# Designing a minibinder for endoribonuclease YbeY

The target is endoribonuclease YbeY from Gemmatimonadetes.

Target sequence: MTEPVPPEIRIDFPSGEDDGWRGPSEAELKAAARAALRTGRTERTERAGRAGRAPGADASAGHAGGGGAELSIAFLPPESMRALNRDYHGVDDLTDVLAFGLGEDPLVGDIYISPEAAEASARELGLDPREEVLRLLIHGVLHLLGHDHPEGEARYASPMFELQEQLLARLLAEFRGRA

Starting binder sequence: MKKKKKKIKKFLKKLVRKILKIIDKIFDEIRKKYKGKTSDDTKKFLSFLYNIYIELRVAIIRLFFKALIKAFSSR

Structure prediction before any mutation:
Amino acid sequence: MTEPVPPEIRIDFPSGEDDGWRGPSEAELKAAARAALRTGRTERTERAGRAGRAPGADASAGHAGGGGAELSIAFLPPESMRALNRDYHGVDDLTDVLAFGLGEDPLVGDIYISPEAAEASARELGLDPREEVLRLLIHGVLHLLGHDHPEGEARYASPMFELQEQLLARLLAEFRGRA
Amino acid sequence: MKKKKKKIKKFLKKLVRKILKIIDKIFDEIRKKYKGKTSDDTKKFLSFLYNIYIELRVAIIRLFFKALIKAFSSR
């Protein structure tokens, strides 16, 4: 079976759709989330297969190449991000994105991104803030799918980081080809 | 018993999913009535509505996961 249930991806912008928003478009955000779901599930299943049994794969209604998803993506001010992070310690070492898993069959989760933090990081690193938002979204989806990385600088050599950056690079090439 | 706690945890996650979905649908239905309208009053109303919606959604997430951590010692 090669036709999974389409993911339901909701994206909420701070002041209505696109008004004052200078990050990626809704279409670009949905494309990034769908790509991360698709590739992240495939890589998760292949890694589990190489390590032996696929833990929890047979308990899922949807697994390798299938299954629905319900994602809610919203952009929060720094105060709200800090409050969430303090309460839960975050799923990763990035305080500019937080992912909260609410279900696995189908995958259900919330992803919260600080556009202010993304802009600051992009400026510090000489990167496009739009690209940084997409990176954070991909990162959040991969975490919901069970990918993980070490803390600190070791994360840049992790398989999750490599997958994240490969996904981002392909998406950016696609977006430029469509523009 | 630990098996009973896992059942309750799964049930609570399902309940929160339903609550969030209802809130999302209500917000979506209100916003869709104003799709394409660009008056200053409409923009102010949608911004006010968004702020209420997102604060409520975040509060529910915080309450649920705080309660889950406290009840199940999942640190």

No affinity experiment backs what follows: the structures and binding outcomes are all computed predictions.

## Design 1: p.Phe64Tyr

Q: What does adding a hydroxyl to the binder's Phe64, in helix 2, do?

A: The design is predicted to bind worse than the starting sequence, which remains the baseline. Either ring rests against the target's Leu102, so the hydroxyl adds no evident partner. Elsewhere, the binder's Arg17 leaves Leu102 for a salt bridge with target Glu70, while binder Val58 and Arg62 lose their packing on target Leu76 and Ala83, respectively. These indirect losses may explain the decline.

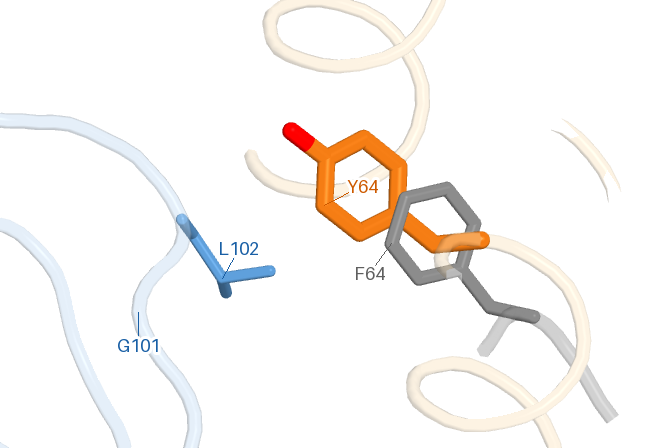
The p.Phe64Tyr mutation beside target Gly101 and Leu102, with the old side chain in gray, the new one in orange and target residues in blue. In every panel, a dashed line is a polar contact in that particular model; some don't hold up in repeat predictions, and the text doesn't count them.

## Design 2: p.Val16Ala

Q: What happens when Val16 in the binder's helix 1 shrinks to alanine?

A: Computed binding is about the same, and the baseline stands. Valine only grazes the target's Leu102, and alanine has no lasting contact, so there seems little to lose in this pose. The binder's Arg17 again trades Leu102 for target Glu70.

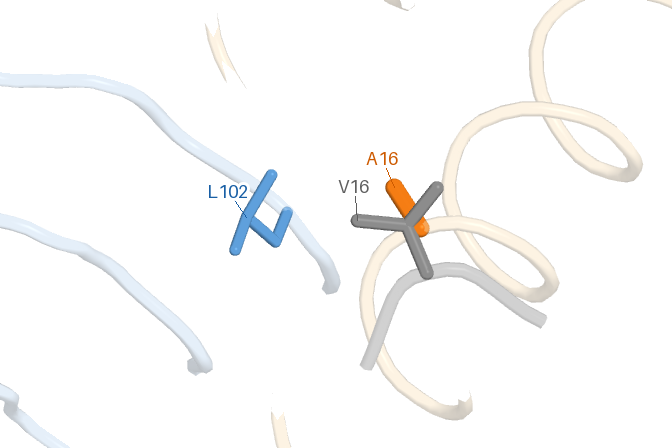
The p.Val16Ala mutation near target Leu102.

## Design 3: p.Lys13Gly/p.Asp28Glu/p.Ile69Leu

Q: How does the binder fare with two mutations in helix 1 and one in helix 2?

A: The predicted effect is negative, so none is kept. Binder Lys13 packs against target Leu102, which glycine hardly reaches. Glu28 keeps Asp28's salt bridge to target Arg10, but the longer side chain brings its negative charge near target Asp12. Leu69 loses Ile69's faint touch on target Asp87. Lost packing and charge repulsion are both plausible costs, and this design cannot separate them.

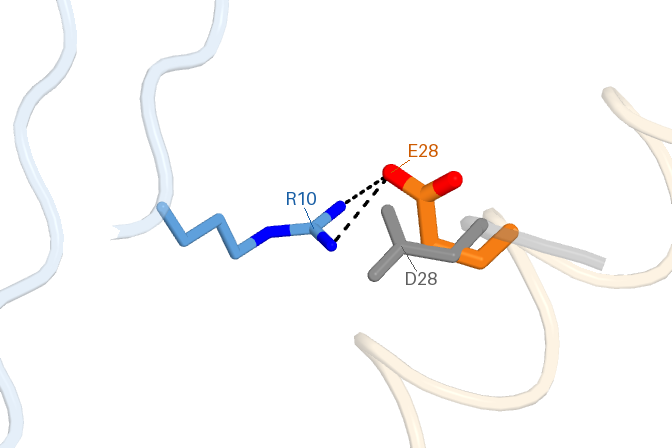
The p.Asp28Glu mutation with target Arg10.

## Design 4: p.Phe27Trp/p.Ser47Leu

Q: What comes of a larger side chain in each binder helix?

A: The prediction is essentially unchanged, as is the baseline. Binder Trp27 skims target Arg10 and Asp12 just as phenylalanine does. Leu47 brushes target Pro14 and Ser15, where serine has no steady partner. The extra bulk apparently finds little to pack against.

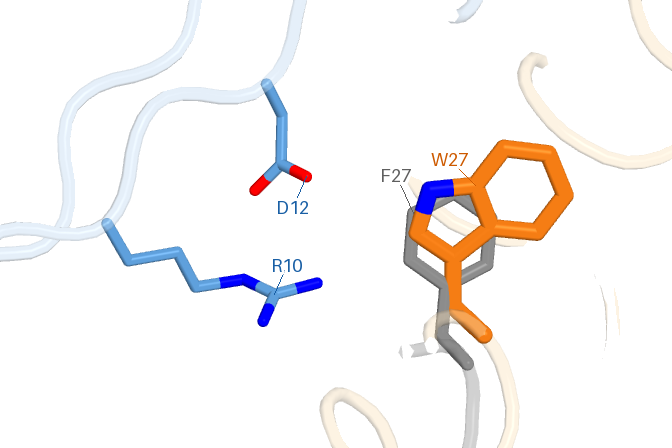
The p.Phe27Trp mutation with target Arg10 and Asp12.

## Design 5: p.Tyr53Leu/p.Arg57Trp/p.Phe65Trp

Q: What follows from placing a leucine and two tryptophans along helix 2?

A: Computed binding goes down sharply, and the design is dropped. In the baseline, binder Tyr53 hydrogen-bonds to target Arg10 and Asp12, while binder Arg57 hydrogen-bonds to target Ser72 and pairs with Asp110. Binder Phe65 lies against the target's Tyr88, Phe100 and Leu102.

The variant cannot be placed reliably on the target, so its contacts are unknown. Leucine cannot supply the hydroxyl, nor tryptophan the positive charge, and Trp65 may be too bulky. Any of these could contribute.

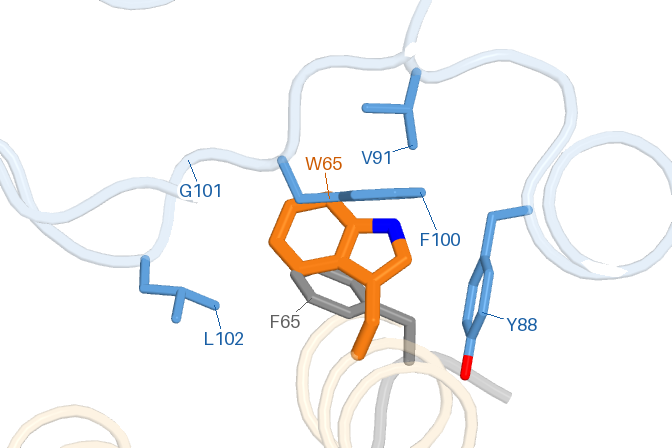
The p.Phe65Trp mutation with target Tyr88, Val91, Phe100, Gly101 and Leu102.

## Design 6: p.Met1Ser/p.Ser47Ala

Q: What about serine at the binder's N-terminus and alanine in helix 2?

A: This pair is predicted to bind better and becomes the baseline. Binder position 1 has no stable target contact before or after, while Ala47 gains a light touch on target Ser15. Binder Glu55 also forms a hydrogen bond with target Ser80, although backbone hydrogen bonds linking binder Arg62 and Phe65 to target Tyr88 disappear. Alanine favors helices more than serine does, which may help, but neither mutation is tested alone.

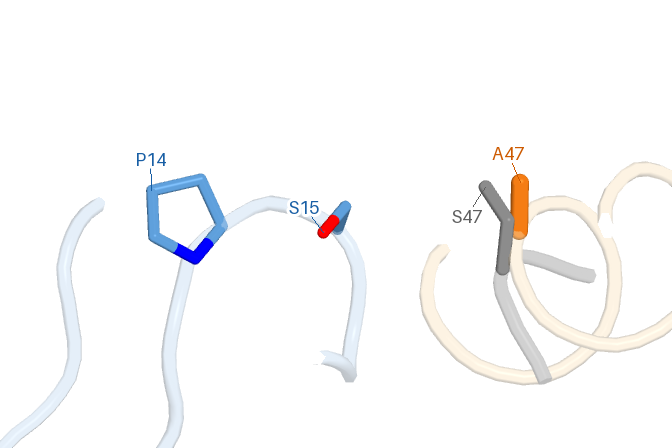
The p.Ser47Ala mutation beside target Pro14 and Ser15.

## Design 7: p.Ile54Val

Q: What is the effect of trimming one carbon from the binder's Ile54, in helix 2?

A: The mutation comes out behind in the prediction and is set aside. Isoleucine packs against target Ala74, whereas valine just grazes target Leu76. Binder Arg17 and Tyr50 also lose their packing on target Leu102 and Gly16, respectively. In this pose, valine seems too short to fill the space.

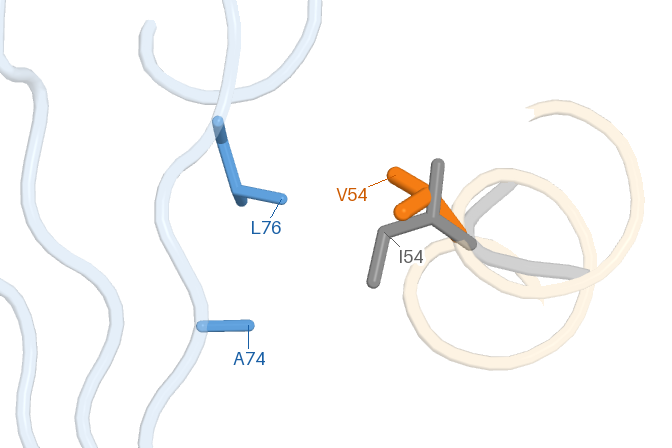
The p.Ile54Val mutation with target Ala74 and Leu76.

## Design 8: p.Ala59Ser

Q: How does a small polar residue fare at position 59 of the binder's helix 2?

A: Predicted binding holds level, and alanine stays. Neither side chain makes lasting contact with the target, which probably explains the indifference.

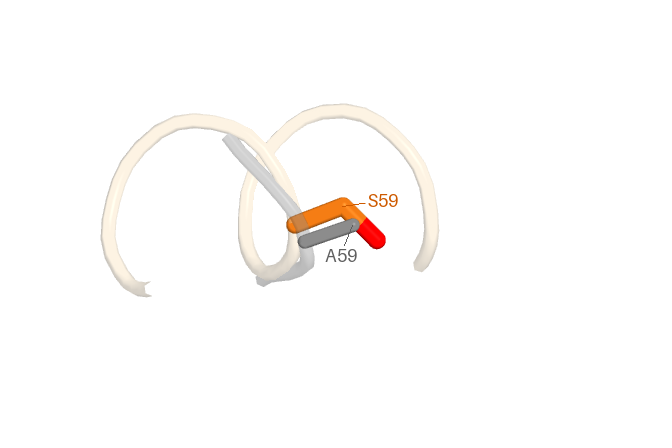
The p.Ala59Ser mutation, with no target residue near enough to draw.

## Design 9: p.Leu20Ile/p.Ile54Trp/p.Phe65Ile

Q: What happens when hydrophobic side chains are reshaped across both helices?

A: The combination is predicted to destabilize the complex and is not kept. Binder position 20 touches target Leu102 and Asp110 lightly either way. Trp54 spreads beyond target Ala74 to Asp12, Leu76 and Tyr112. Ile65 retains target Tyr88 and Phe100 but exchanges Leu102 for Asp87, a poorer partner for a hydrocarbon.

Binder Arg31 gains a salt bridge to target Asp12, yet binder Tyr53 loses its hydrogen bond to that residue, and binder Glu55 its bond to target Ser80. Broader packing at one position does not guarantee a better predicted interface.

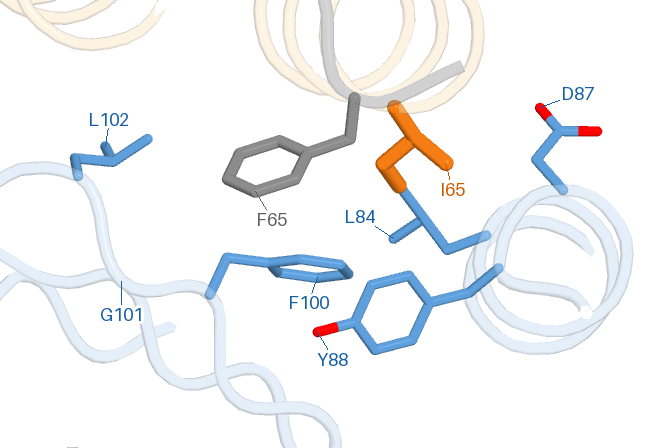
The p.Phe65Ile mutation with target Leu84, Asp87, Tyr88, Phe100, Gly101 and Leu102.

## Design 10: p.Phe27Arg/p.Arg62Asn/p.Phe65Val

Q: How does an arginine in helix 1 combine with two smaller residues in helix 2?

A: Computed binding goes down, leaving the baseline in place. Binder Arg27 forms a salt bridge with target Asp12, which phenylalanine only skims. However, binder Arg62 packs on target Ala83 and Leu84 and pairs with Asp87, albeit near the positive Arg86, whereas Asn62 merely brushes Leu84. Binder Val65 keeps target Tyr88 but loses Phe100 and Leu102. The pose shifts, and the losses plausibly outweigh the new charge pair.

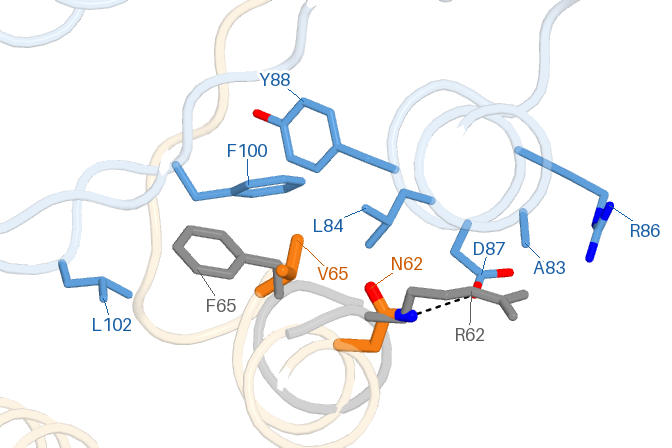
The p.Arg62Asn/p.Phe65Val mutations with target residues including Leu84, Asp87, Tyr88, Phe100 and Leu102.

## Design 11: p.Tyr50Leu/p.Ile54Val/p.Phe64Tyr

Q: What do these three helix 2 mutations do together?

A: The predicted effect is positive, and all three enter the baseline. Binder Tyr50 lies along the target from Asp12 to Gly16 and hydrogen-bonds to the Phe13 backbone. Leu50 gives up that bond, keeps Asp12 and Pro14, and reaches target Leu76.

The binder settles into a different pose. Its Val54 packs on target Leu76 and Tyr112 instead of Ala74, and its Tyr64 and Val16 pack on target Leu102. Binder Lys13 gains hydrogen bonds to the backbone of target Glu104 and Pro106, while binder Tyr53 and Glu55 lose theirs to target Asp12 and Ser80, respectively.

Val54 and Tyr64 each lower predicted binding when tried alone on earlier baselines. The new pose may suit them, but the credit belongs to the combination.

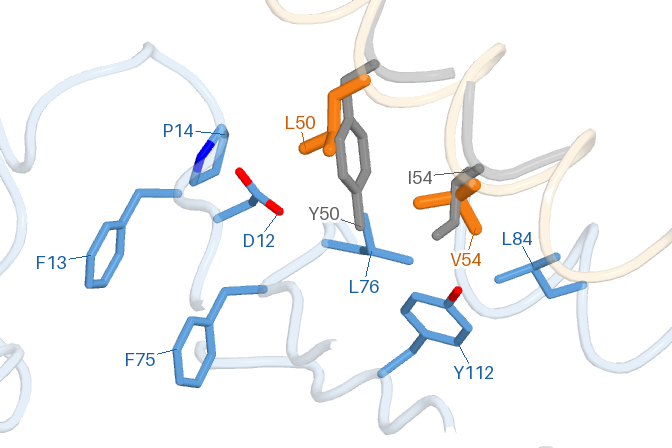
The p.Tyr50Leu/p.Ile54Val mutations, with the old binder laid onto the new pose, near target residues including Asp12, Pro14, Leu76 and Tyr112.

## Design 12: p.Arg31Leu/p.Arg57Leu

Q: What if an arginine in each binder helix becomes leucine?

A: The design is predicted to bind far worse and is discarded. In the baseline, binder Arg31 forms a salt bridge with target Asp12, and binder Arg57 with target Asp110. Leucine can make neither, and no dependable pose emerges. Design 5 also removes Arg57 with a similar outcome, which suggests that it matters, although it is never changed alone.

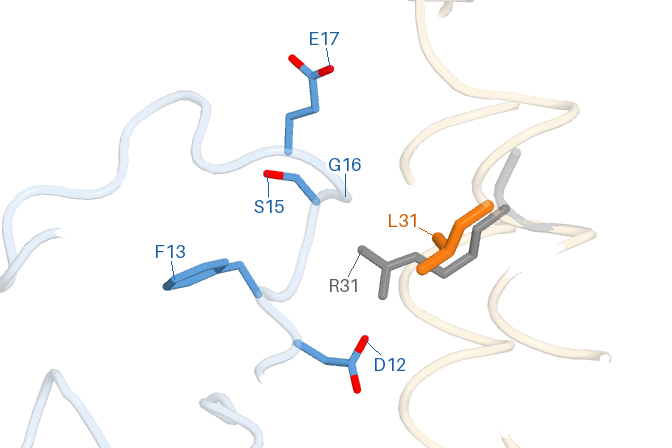
The p.Arg31Leu mutation, with the variant laid onto the earlier pose, near target Asp12, Phe13, Ser15, Gly16 and Glu17.

## Design 13: p.Lys35Leu/p.Leu46Phe/p.Ala47Glu

Q: How does the binder respond to mutations in its connecting loop and early in helix 2?

A: It comes out far behind in the prediction, so the baseline holds. Binder Lys35 and Leu46 lightly touch the target's loop from Pro14 to Glu17, and their replacements lose steady contact. Binder Glu47 brushes target Ser15 and Gly16 instead of Pro14.

The pose moves. Despite gains such as a hydrogen bond from binder Arg57 to target Ser72, binder Lys13 loses its bonds to the target backbone and binder Val16 leaves target Leu102. Removing positive charge and adding negative charge near an acidic loop may contribute.

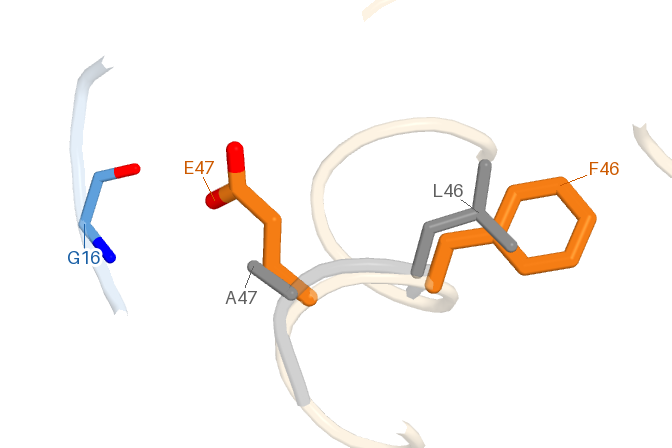
The p.Leu46Phe/p.Ala47Glu mutations near target Gly16, with the old binder laid onto the new pose.

## Design 14: p.Lys35Arg

Q: What does swapping one positive residue for another in the binder's loop do?

A: Computed binding goes up, and Arg35 joins the baseline. Lysine grazes target Glu17, while arginine has no consistent target partner. The contacts do not explain the gain.

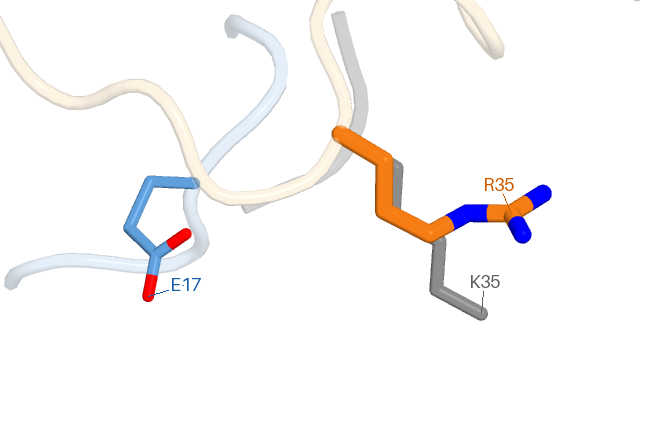
The p.Lys35Arg mutation near target Glu17.

## Design 15: p.Arg62Met

Q: What happens when the binder's Arg62, in helix 2, becomes methionine?

A: The mutation is predicted to stabilize the complex and is carried forward. In this baseline, Arg62 packs against target Tyr88 and no longer pairs with target Asp87. Methionine preserves the packing. A likely advantage is that it offers a long, flexible side chain without holding an unpaired charge against an aromatic ring.

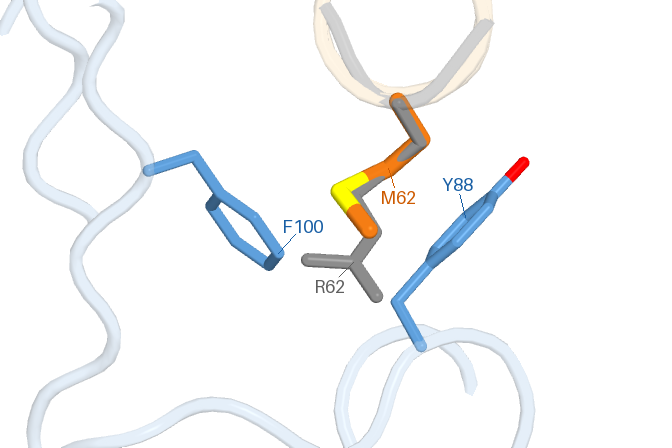
The p.Arg62Met mutation with target Tyr88 and Phe100.

## Design 16: p.Lys2Gln

Q: What is the effect of removing a charge at the start of the binder's helix 1?

A: The prediction hardly moves, and lysine is retained. Neither residue engages the target steadily, so this charge appears to matter little.

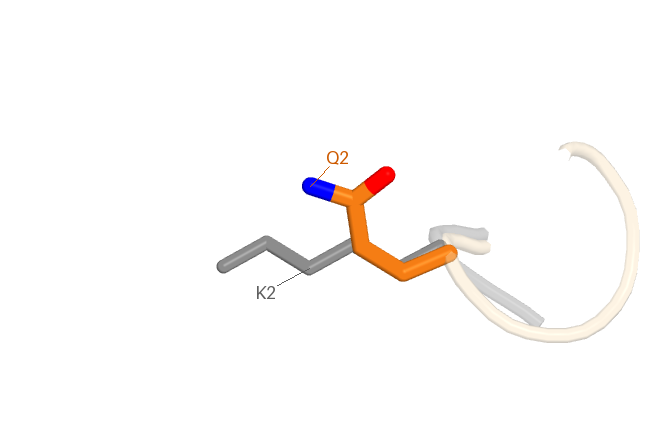
The p.Lys2Gln mutation, with no target residue close enough to draw.

## Design 17: p.Thr38His/p.Leu46Met/p.Asn51Asp

Q: How does a histidine in the binder's loop combine with methionine and aspartate in helix 2?

A: The predicted effect is strongly negative, and the baseline is kept. Binder position 38 has no lasting contact either way. Met46 loses Leu46's packing on target Ser15, and Asp51 loses Asn51's hydrogen bond to target Ser80, only brushing target Phe13.

The pose shifts, giving binder Arg35 a salt bridge to target Glu26 but breaking binder Lys13's bonds to the backbone of target Gly103, Glu104 and Pro106. Aspartate lacks asparagine's side-chain hydrogen-bond donor, which may matter, though no single mutation can be blamed.

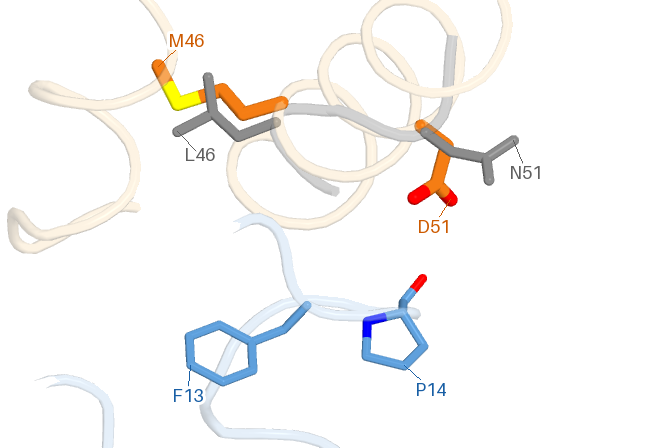
The p.Leu46Met/p.Asn51Asp mutations near target Phe13 and Pro14, with the old binder laid onto the new pose.

## The resulting binder

Design 15 is the best overall, with a confidently modelled interface and far better predicted binding than the start. It carries p.Met1Ser/p.Lys35Arg/p.Ser47Ala/p.Tyr50Leu/p.Ile54Val/p.Arg62Met/p.Phe64Tyr.

Final binder sequence: SKKKKKKIKKFLKKLVRKILKIIDKIFDEIRKKYRGKTSDDTKKFLAFLLNIYVELRVAIIMLYFKALIKAFSSR

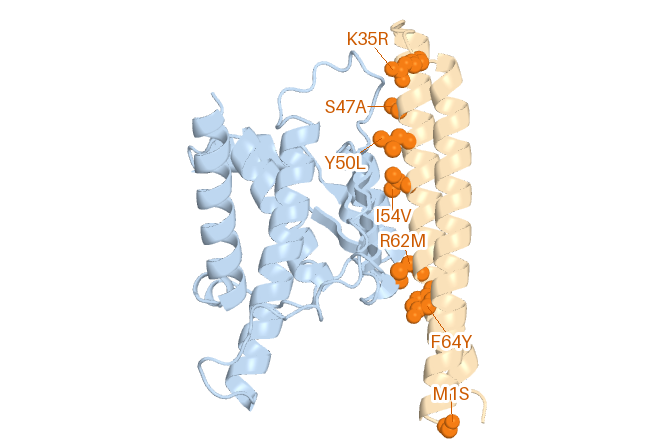
The whole final complex, with the target in pale blue, the binder in pale orange and side chains that differ from the start as orange spheres.

## What this target wants from a binder

The predictions favor a hydrophobic stripe along helix 2. The binder's aliphatic Leu50, Val54, Val58 and Ile61 together cover the target's Leu76, Leu84, Phe100, Leu102 and Tyr112. Long, uncharged Met62 suits target Tyr88, while binder Val16 and Tyr64 flank target Leu102. The preferred sizes at positions 54 and 64 appear to depend on the pose.

Around this stripe, the models favor complementary charges. Binder Arg57 pairs with target Asp110, Arg31 with Asp12, Arg17 and Lys21 with Glu70, and Asp28 with Arg10. Hydrogen bonds run from binder Tyr53 to target Arg10, from Asn51 to Ser80, and from Lys13 to the backbone around Glu104. Binder Leu46 and small Ala47 sit against the target's Pro14 and Ser15.

The predictions argue against replacing the charge-paired arginines with hydrophobic residues, adding acids at binder positions 47 or 51, and making changes that pull Lys13 from the target backbone. These warnings come from combined mutations, so they point to risky regions more reliably than to individual causes.